# Mutating a minibinder against a Vallitalea MpsC domain protein

The target is the Na+-translocating membrane potential-generating system MpsC domain-containing protein from Vallitalea, possibly just one domain of it.

Target sequence: MTKGQLEALISNKMVAFQREQLGRGAEGAKTYISNDMIVIRMKKSLTPAEKQLAMTKQGQGLIKEIRIQLESIIRPKLEELMESLTGAKVISIHNDISTKTGERIDMFIFNCNLEEQLKLD

Starting binder sequence: SEEEELSEKQKELFKEAIKFVDEGKYEELIELIEKNPSEELFDLGFLLFSYAVIKLGKSQEALKKGYELYKKERKSGNYKKFLEYFRKVFLQ

The two are predicted to dock like this:
């Protein structure tokens, strides 16, 4: 499997994972593998309910606070997904969502160089 | 189907739901969802439940259990267990 094939697979799986965990998937995702890191940008990740809440500053804060707590709950499943797709262990996860644009960014740090791992295939 | 823009009726229900949470009227919110079942209003109901759990300092276990019920029942379209749990957390 090439780096580009793995990136596409991860994008598809992340859209599906977001739909399963948050009630709908992003409109699209772009994945970047660089050394021990994966960055995923997901557009239009806000649900219709979240879009309504985001119309006020109070609602924007509410969305961010809720998503922080929910991501803590789903983290083991997210790590399991990434580990199953890459064959490597997740060391850390960093993410945020823009309530203005609806874009979510996830960053994963792994225990090894993923680009080197792909060359061994 | 329901992945498109909210209808005017749905927007009014959303405004009413948000007002109930702001006023601490949790039974009224739950009844609104029961009387107007839809995926969109259920999704909002879960967000408002989660907000109330966090704001009132309820345990993360309450949020976790509410979330698991929400996920399961969002798939089935039957919201009964989640709404019963919502009542249990805030009305007892």
């Amino acid at each position: 499997m090439t780096k580009g094939q793995l990136e596409a697979l991860i994008s598809n799986k992340m859209v599906a994972f977001q739909r399963e965990q948050l009630g709908r998937g992003a409109e699209g995702a772009k994945t970047y593998i660089s050394n021990d890191m994966i960055v995923i940008r997901m557009k239009k990740s806000l649900t219709p309910a979240e879009k309504q809440l985001a119309m006020t500053k109070q609602g924007q804060g509410l969305i961010k606070e809720i998503r922080i707590q929910l991501e803590s709950i789903i983290r083991p499943k997210l790590e399991e997904l990434m580990e199953s797709l890459t064959g490597a262990k997740v060391i850390s996860i960093h993410n945020d969502i823009s309530t203005k644009t609806g874009e979510r960014i996830d960053m994963f740090i792994f225990n090894c160089n993923l680009e080197e791992q792909l060359k061994l295939d | 189907s329901e992945e498109e823009e909210l209808s005017e009726k749905q927007k009014e229900l959303f405004k009413e739901a948000i007002k109930f949470v702001d006023e601490g009227k949790y039974e009224e919110l739950i009844e609104l969802i029961e009387k107007n079942p839809s995926e969109e209003l259920f999704d909002l109901g879960f967000l408002l439940f989660s907000y109330a759990v966090i704001k009132l300092g309820k345990s993360q276990e309450a949020l976790k259990k509410g979330y698991e019920l929400y996920k399961k029942e969002r798939k089935s379209g039957n919201y009964k267990k989640f709404l019963e749990y919502f009542r249990k957390v805030f009305l007892q």

All structures and binding effects described here are predicted by computation, and none has been measured in a laboratory.

## Round 1: E4D and K71L

Binder Glu4, in a loop, has no consistent target contact. Binder Lys71, in helix 4, lies against the target's Gln21 and hydrogen-bonds to it, close to the target's like-charged Lys77.

The double mutant is predicted to bind better and becomes the best design so far. Asp4 forms a salt bridge with target Arg24, while Leu71 stays against Gln21 without the hydrogen bond. The new ion pair and the relief of charge repulsion could each help, but their effects cannot be separated.

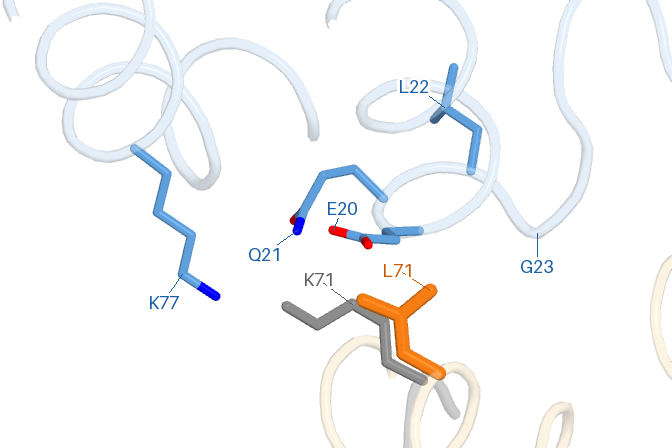
K71L beside target Glu20, Gln21, Leu22, Gly23 and Lys77, with the old side chain in gray, the new one in orange and target residues in blue. Only one of the repeated predictions is pictured each time, with dashes for its possible hydrogen bonds; some don't hold up in repeat predictions, and the text doesn't count them.

## Round 2: F14Q

Phe14, in the binder's helix 1, rests on the target's Ala49 and Gln52.

Glutamine here is computed to be unfavorable, so Phe14 stays. Gln14 still reaches Gln52 but loses Ala49, and a new backbone hydrogen bond from binder Glu3 to target Arg24 does not compensate. A polar amide is probably a poor replacement for a ring covering alanine's methyl group.

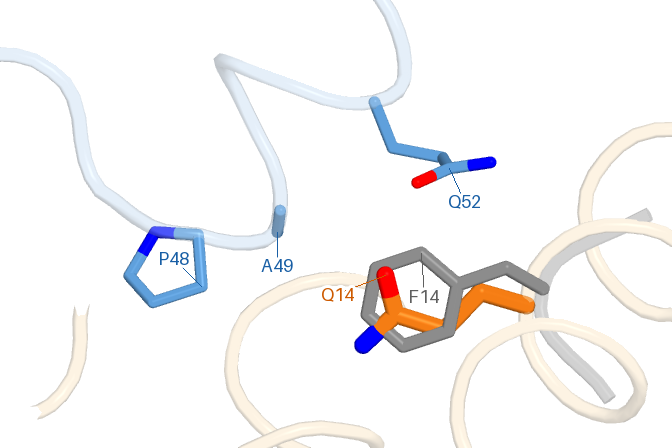
F14Q with target Pro48, Ala49 and Gln52.

## Round 3: L44R

Binder Leu44, in helix 3, makes nonpolar contact with target Ala49 and Leu53.

The mutant is far less likely to bind, by the model, and is dropped. The model cannot place this binder on the target with confidence, so there are no reliable contacts to interpret. One plausible cause is the cost of pushing a long, charged side chain into a hydrophobic patch.

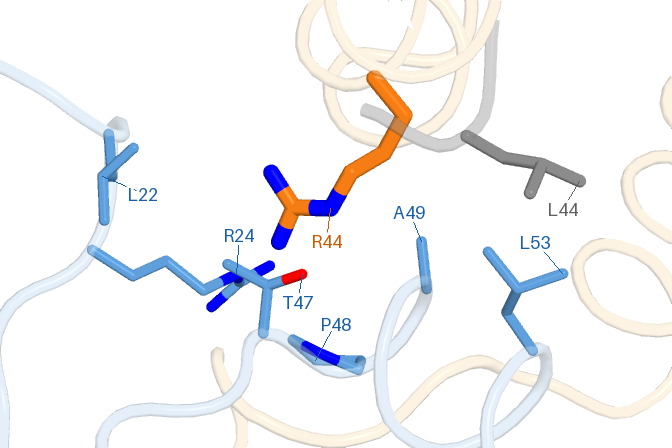
L44R with target Leu22, Arg24, Thr47, Pro48, Ala49 and Leu53.

## Round 4: Y67V

Tyr67, in the binder's helix 4, hydrogen-bonds to the side chain and backbone of target Gln21. Its ring lies against that residue and the target's Leu70, Ile73 and Ile74.

With valine, the design is predicted to bind worse and is not kept. Val67 touches target Gln69, Leu70 and Ile73 but no longer Gln21 or Ile74. The binder also shifts, gaining contacts through Glu40, Phe46 and Glu68 while losing some through Ile18 and Ile54. Valine may be too short to fill the site in the original orientation.

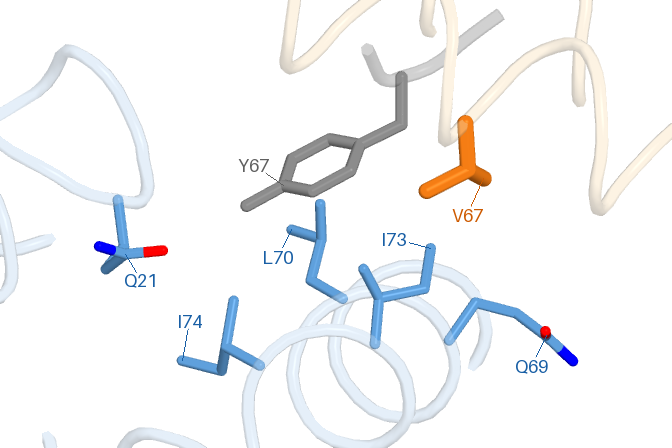
Y67V with target Gln21, Gln69, Leu70, Ile73 and Ile74.

## Round 5: Y67E

The same binder tyrosine, which spans target Gln21, Leu70, Ile73 and Ile74, now becomes glutamate.

This mutation is computed to be strongly unfavorable and is discarded. Glu67 retains only the contact with Leu70. A carboxylate among leucine and isoleucine side chains probably gives up water without finding a compensating partner.

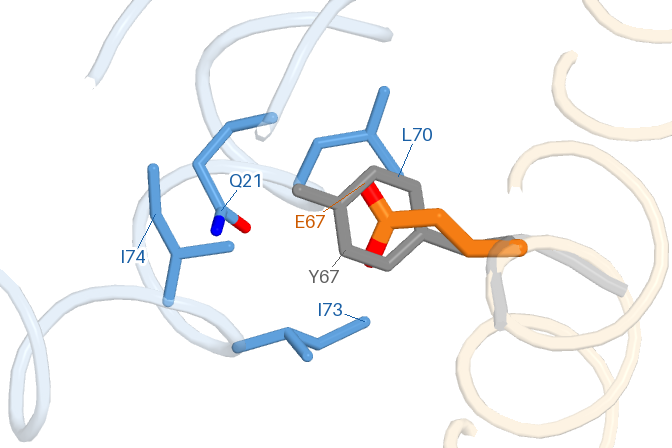
Y67E with target Gln21, Leu70, Ile73 and Ile74.

## Round 6: Y51W

Binder Tyr51, in helix 3, sits against the target's Leu62.

Predicted binding is about the same with tryptophan, and the best design so far keeps its tyrosine. Trp51 also sits against Leu62 and finds no new partner, which suggests that either ring covers this spot adequately.

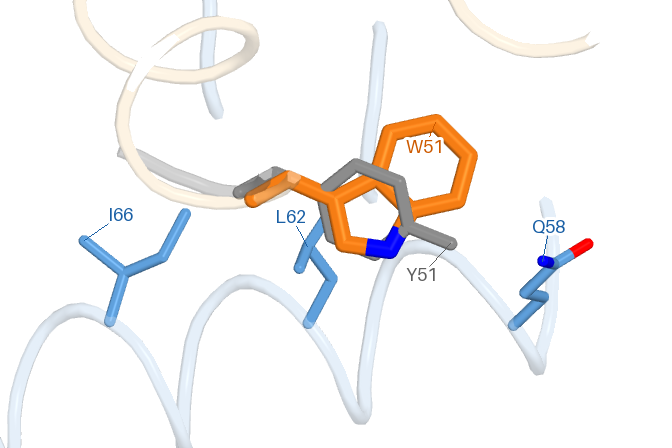
Y51W with target Gln58, Leu62 and Ile66.

## Round 7: F14L and L71Y

Binder Phe14 covers target Ala49 and Gln52, and binder Leu71 touches target Gln21.

Together the mutations make the design less likely to bind, by the model, and neither is retained. Leu14 keeps the same partners, while Tyr71 touches Gln21 and adds contact and a hydrogen bond with target Glu20. Elsewhere, binder Tyr51 gains target Ile66, but binder Leu47 loses target Ala49 and Leu53, and binder Tyr67 loses target Leu70. The lost hydrophobic packing may outweigh the new bond, though either mutation could be responsible.

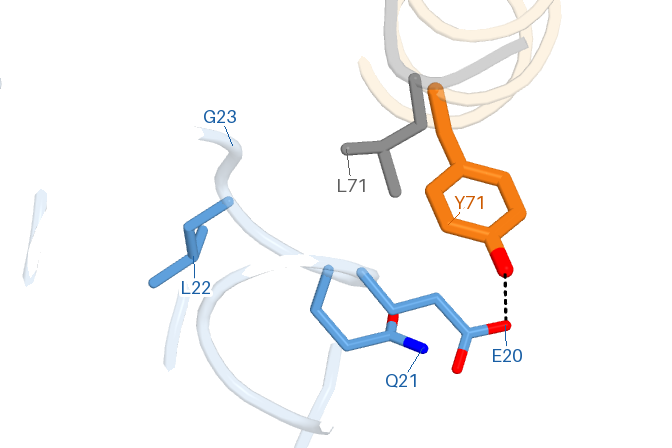
L71Y with target Glu20, Gln21, Leu22 and Gly23.

## Round 8: L63I

In the best design so far, Leu63 of helix 4 nestles against the target's Gln69, Leu70 and Ile73.

The isoleucine variant is predicted to bind worse, so leucine remains. Ile63 reaches only Gln69. Binder Ile54 loses its own contact with Gln69 and binder Gln60 loses a hydrogen bond to target Ser72, although binder Tyr51 gains one to target Gln58. Isoleucine branches closer to the backbone than leucine, and that shape seems to fit this surface less well.

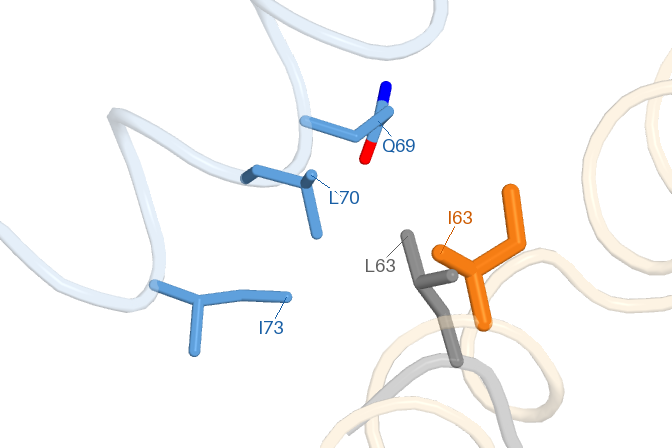
L63I with target Gln69, Leu70 and Ile73.

## Round 9: F14E and L63F

These mutations replace binder Phe14, which lies on target Ala49 and Gln52, and binder Leu63, which lies on target Gln69, Leu70 and Ile73.

The combination is computed to be unfavorable and is set aside. Glu14 loses Ala49, as glutamine did. Phe63 preserves leucine's contacts, but binder Phe46 comes away from target Leu70. Round 2 makes the polar residue at position 14 a reasonable suspect, yet the bulkier ring at 63 may also contribute.

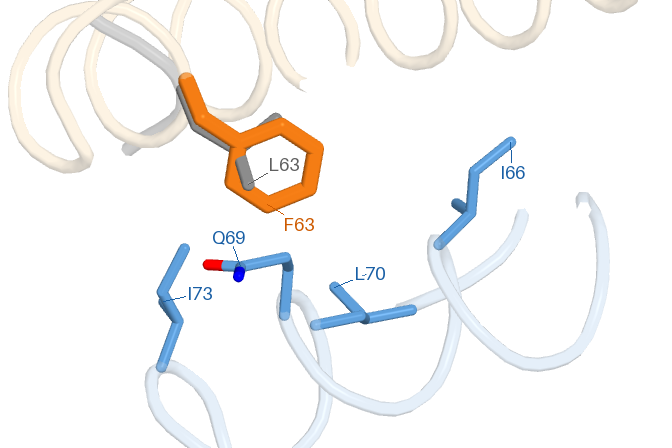
L63F with target Ile66, Gln69, Leu70 and Ile73.

## Round 10: L47V

From helix 3, binder Leu47 reaches target Ala49, Glu50, Leu53 and Ile66.

Shortening it to valine leaves a design that is less likely to bind, by the model, and the change is dropped. Val47 touches only Leu53. Leucine's extra length appears necessary to bridge the target's Ala49 region and Ile66.

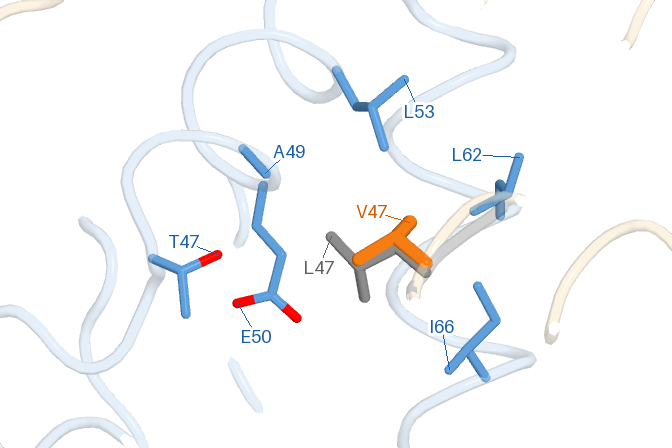
L47V with target Thr47, Ala49, Glu50, Leu53, Leu62 and Ile66.

## Round 11: E40T and L71F

Binder Glu40, in helix 3, only grazes target Ala49, while binder Leu71 leans on target Gln21.

This pair is predicted to bind worse and is not carried forward. Thr40 remains marginal at Ala49, and Phe71 trades Gln21 for target Glu20. A nonpolar ring may be poorly suited to that acidic neighbor, but the threonine could share the blame.

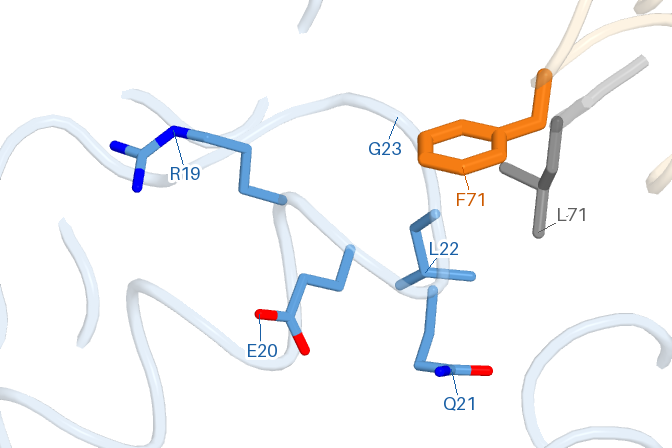
L71F with target Arg19, Glu20, Gln21, Leu22 and Gly23.

## Round 12: E40H

Binder Glu40, with its faint contact to target Ala49, is now mutated alone.

Histidine is computed to be favorable, making this the best design so far, with E4D, K71L and E40H. His40 settles against the target's Pro48. Flat aromatic rings often pack well on proline, and this contact is a likely source of the gain.

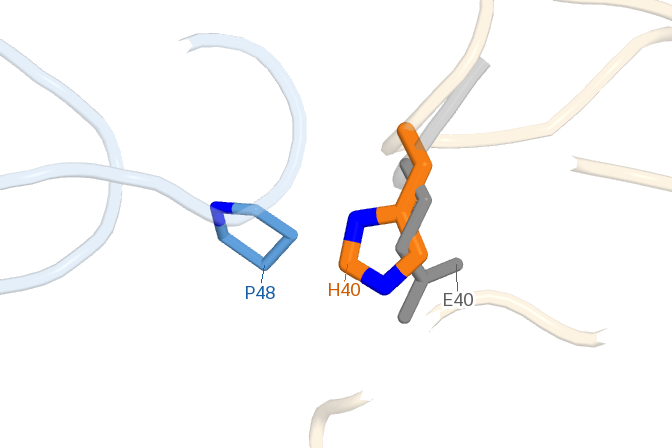
E40H with target Pro48.

## Round 13: L44A

In the current design, binder Leu44 contacts target Leu53.

Alanine leaves predicted binding essentially unchanged, and Leu44 stays. Ala44 merely brushes target Ala49, and binder Leu47 also loses touch with Leu53. The contacts do not explain why these losses cost so little. Taken with round 3, the result suggests that arginine's charge or bulk was the problem, more than the absence of leucine.

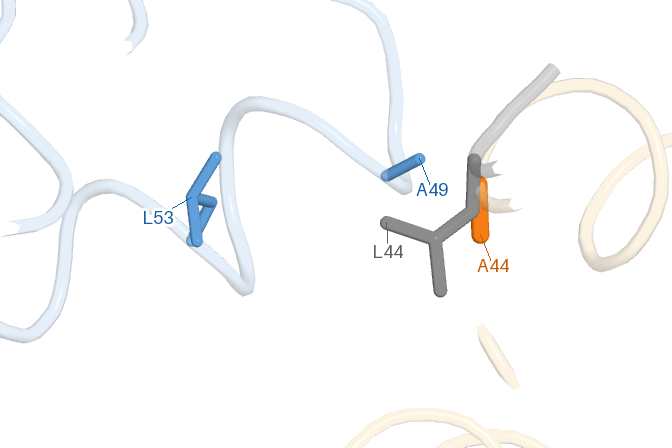
L44A with target Ala49 and Leu53.

## Round 14: L6F

Leu6, in a loop near the binder's N-terminus, touches target Pro48 and Gln52.

By the model, the mutant is about as likely to bind as before, so it is not adopted. Phe6 keeps those partners and adds target Ala49, while binder Leu71 picks up target Leu22. The additional contact brings no evident benefit, perhaps because a flexible loop gains little from a larger side chain.

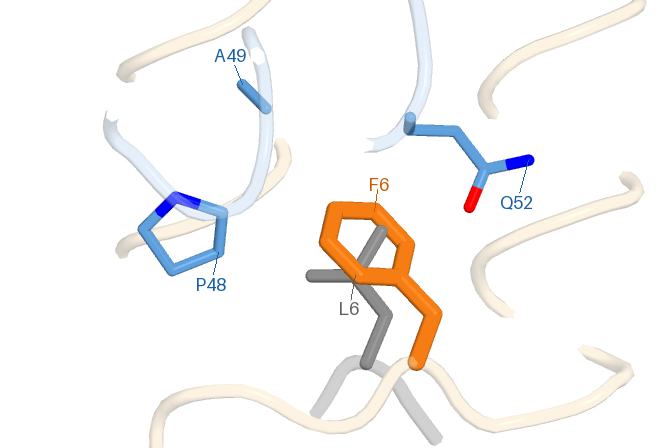
L6F with target Pro48, Ala49 and Gln52.

## Round 15: K11R and L71Q

Binder Lys11, in helix 1, is just within reach of target Gln52, and binder Leu71 rests on target Gln21.

The result is a design predicted to bind worse, and both original residues stay. Arg11 is as marginal as the lysine was. Gln71 stays against Gln21 and adds a hydrogen bond to the backbone of target Glu20. That bond may not repay the loss of a nonpolar side chain, although an effect of Arg11 cannot be excluded.

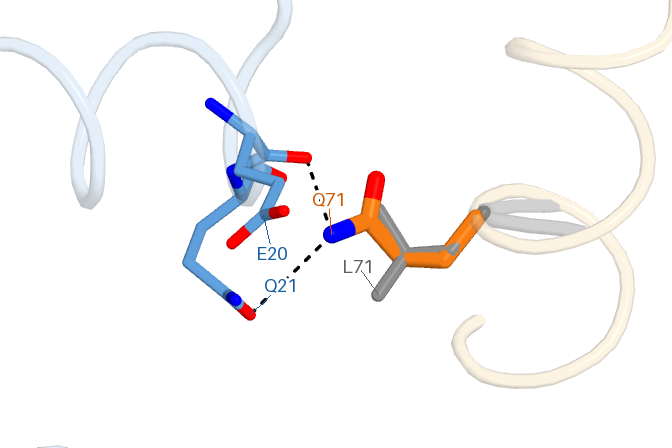
L71Q with target Glu20 and Gln21.

## Round 16: Y67L

Binder Tyr67 still hydrogen-bonds to target Gln21 and lies across Gln21, Leu70, Ile73 and Ile74.

With leucine, the design is more likely to bind, by the model, and Y67L joins the best design so far. Leu67 has no hydrogen bond and only light contact with those residues and target Leu22. Nearby, binder Gln60 gains contact with target Ile73, and binder Leu71 with target Leu22.

Leu67's own contacts do not explain the improvement. It may let helix 4 seat more comfortably, while offering more reach than valine and avoiding glutamate's charge.

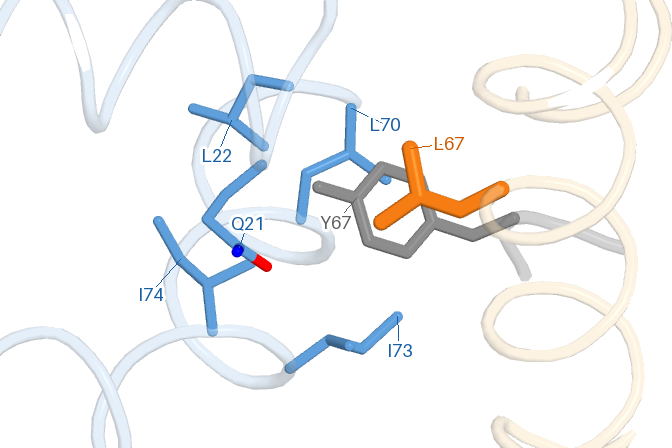
Y67L with target Gln21, Leu22, Leu70, Ile73 and Ile74.

## Round 17: L6I

Binder Leu6 lies against target Pro48 and Gln52.

The swap to isoleucine is computed to be roughly neutral, and leucine is retained. Ile6 keeps Pro48 but loses Gln52. Along with round 14, this suggests that the position tolerates several hydrophobic shapes.

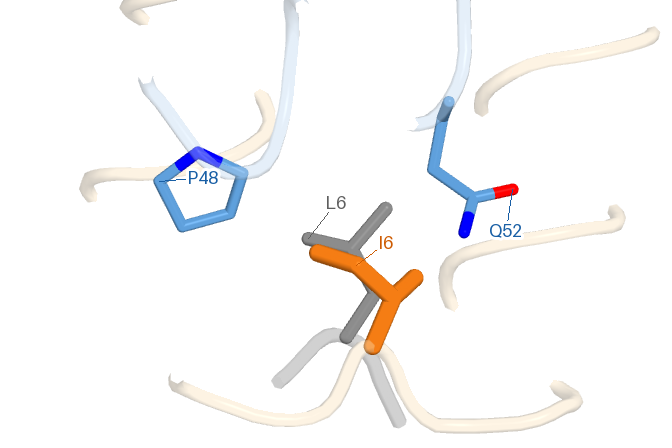
L6I with target Pro48 and Gln52.

## Round 18: E39K

Binder Glu39, in helix 3, has no lasting contact with the target.

Reversing its charge makes no appreciable difference to predicted binding, so Glu39 stays. Lys39 finds no consistent partner either, and the position is probably too far from the target for its charge to matter.

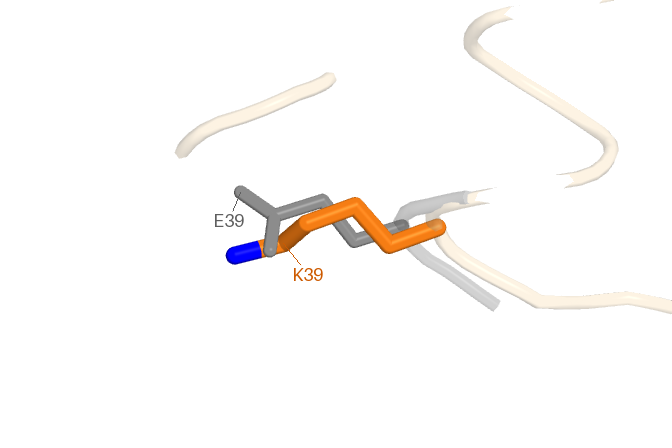
E39K, with no target residue near enough to be drawn.

## The final design and what the target wants

The best design overall comes from round 16 and carries E4D, E40H, Y67L and K71L. It is predicted to bind far better than the starting design, and its interface is modelled with confidence.

Final binder sequence: SEEDELSEKQKELFKEAIKFVDEGKYEELIELIEKNPSEHLFDLGFLLFSYAVIKLGKSQEALKKGLELYLKERKSGNYKKFLEYFRKVFLQ

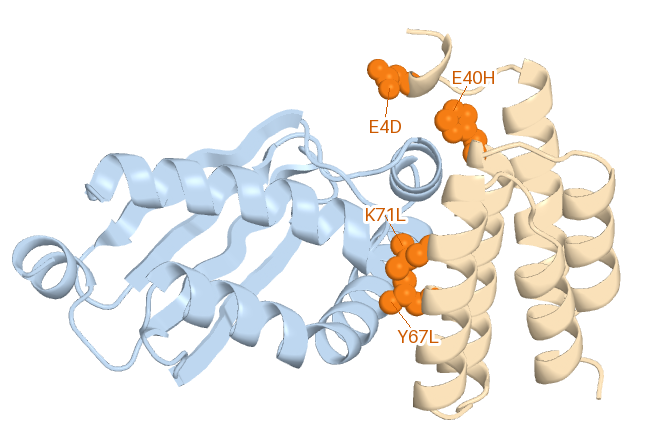
The whole final complex, with the target in pale blue, the binder in pale orange and side chains that differ from the start as orange spheres.

The predictions favor a largely hydrophobic binder face laid across the target's helices. Around target Pro48, Ala49, Gln52 and Leu53, they favor phenylalanine at binder position 14 and histidine at 40, supported by Leu6, Ile18 and Leu44. Binder Leu47 links this patch to target Ile66 and appears to need its full length. Binder Phe46, Ser50, Tyr51 and Ile54 continue the coverage over target Leu62, Ile66, Gln69 and Leu70.

Along helix 4, the predictions favor leucine at binder positions 63, 67 and 71, facing the target's Gln21, Leu22, Gln69, Leu70 and Ile73. Binder Gln60 and Lys64 also cover Ile73, and Gln60 hydrogen-bonds to target Ser72. The evidence for Leu71 is less direct, since it was always changed alongside another residue. The same caution applies to binder Asp4, whose salt bridge is not among the final design's contacts.

The predictions disfavor arginine at binder position 44 and glutamate at 67 most strongly. They also disfavor glutamine at 14 and β-branched residues in place of Leu47, Leu63 or Tyr67. Positions 6, 39 and 51 tolerate the alternatives tried, and 44 tolerates alanine. Added hydrogen bonds do not reliably improve predicted binding here, and nonpolar side chains of fitting length and shape appear to matter more.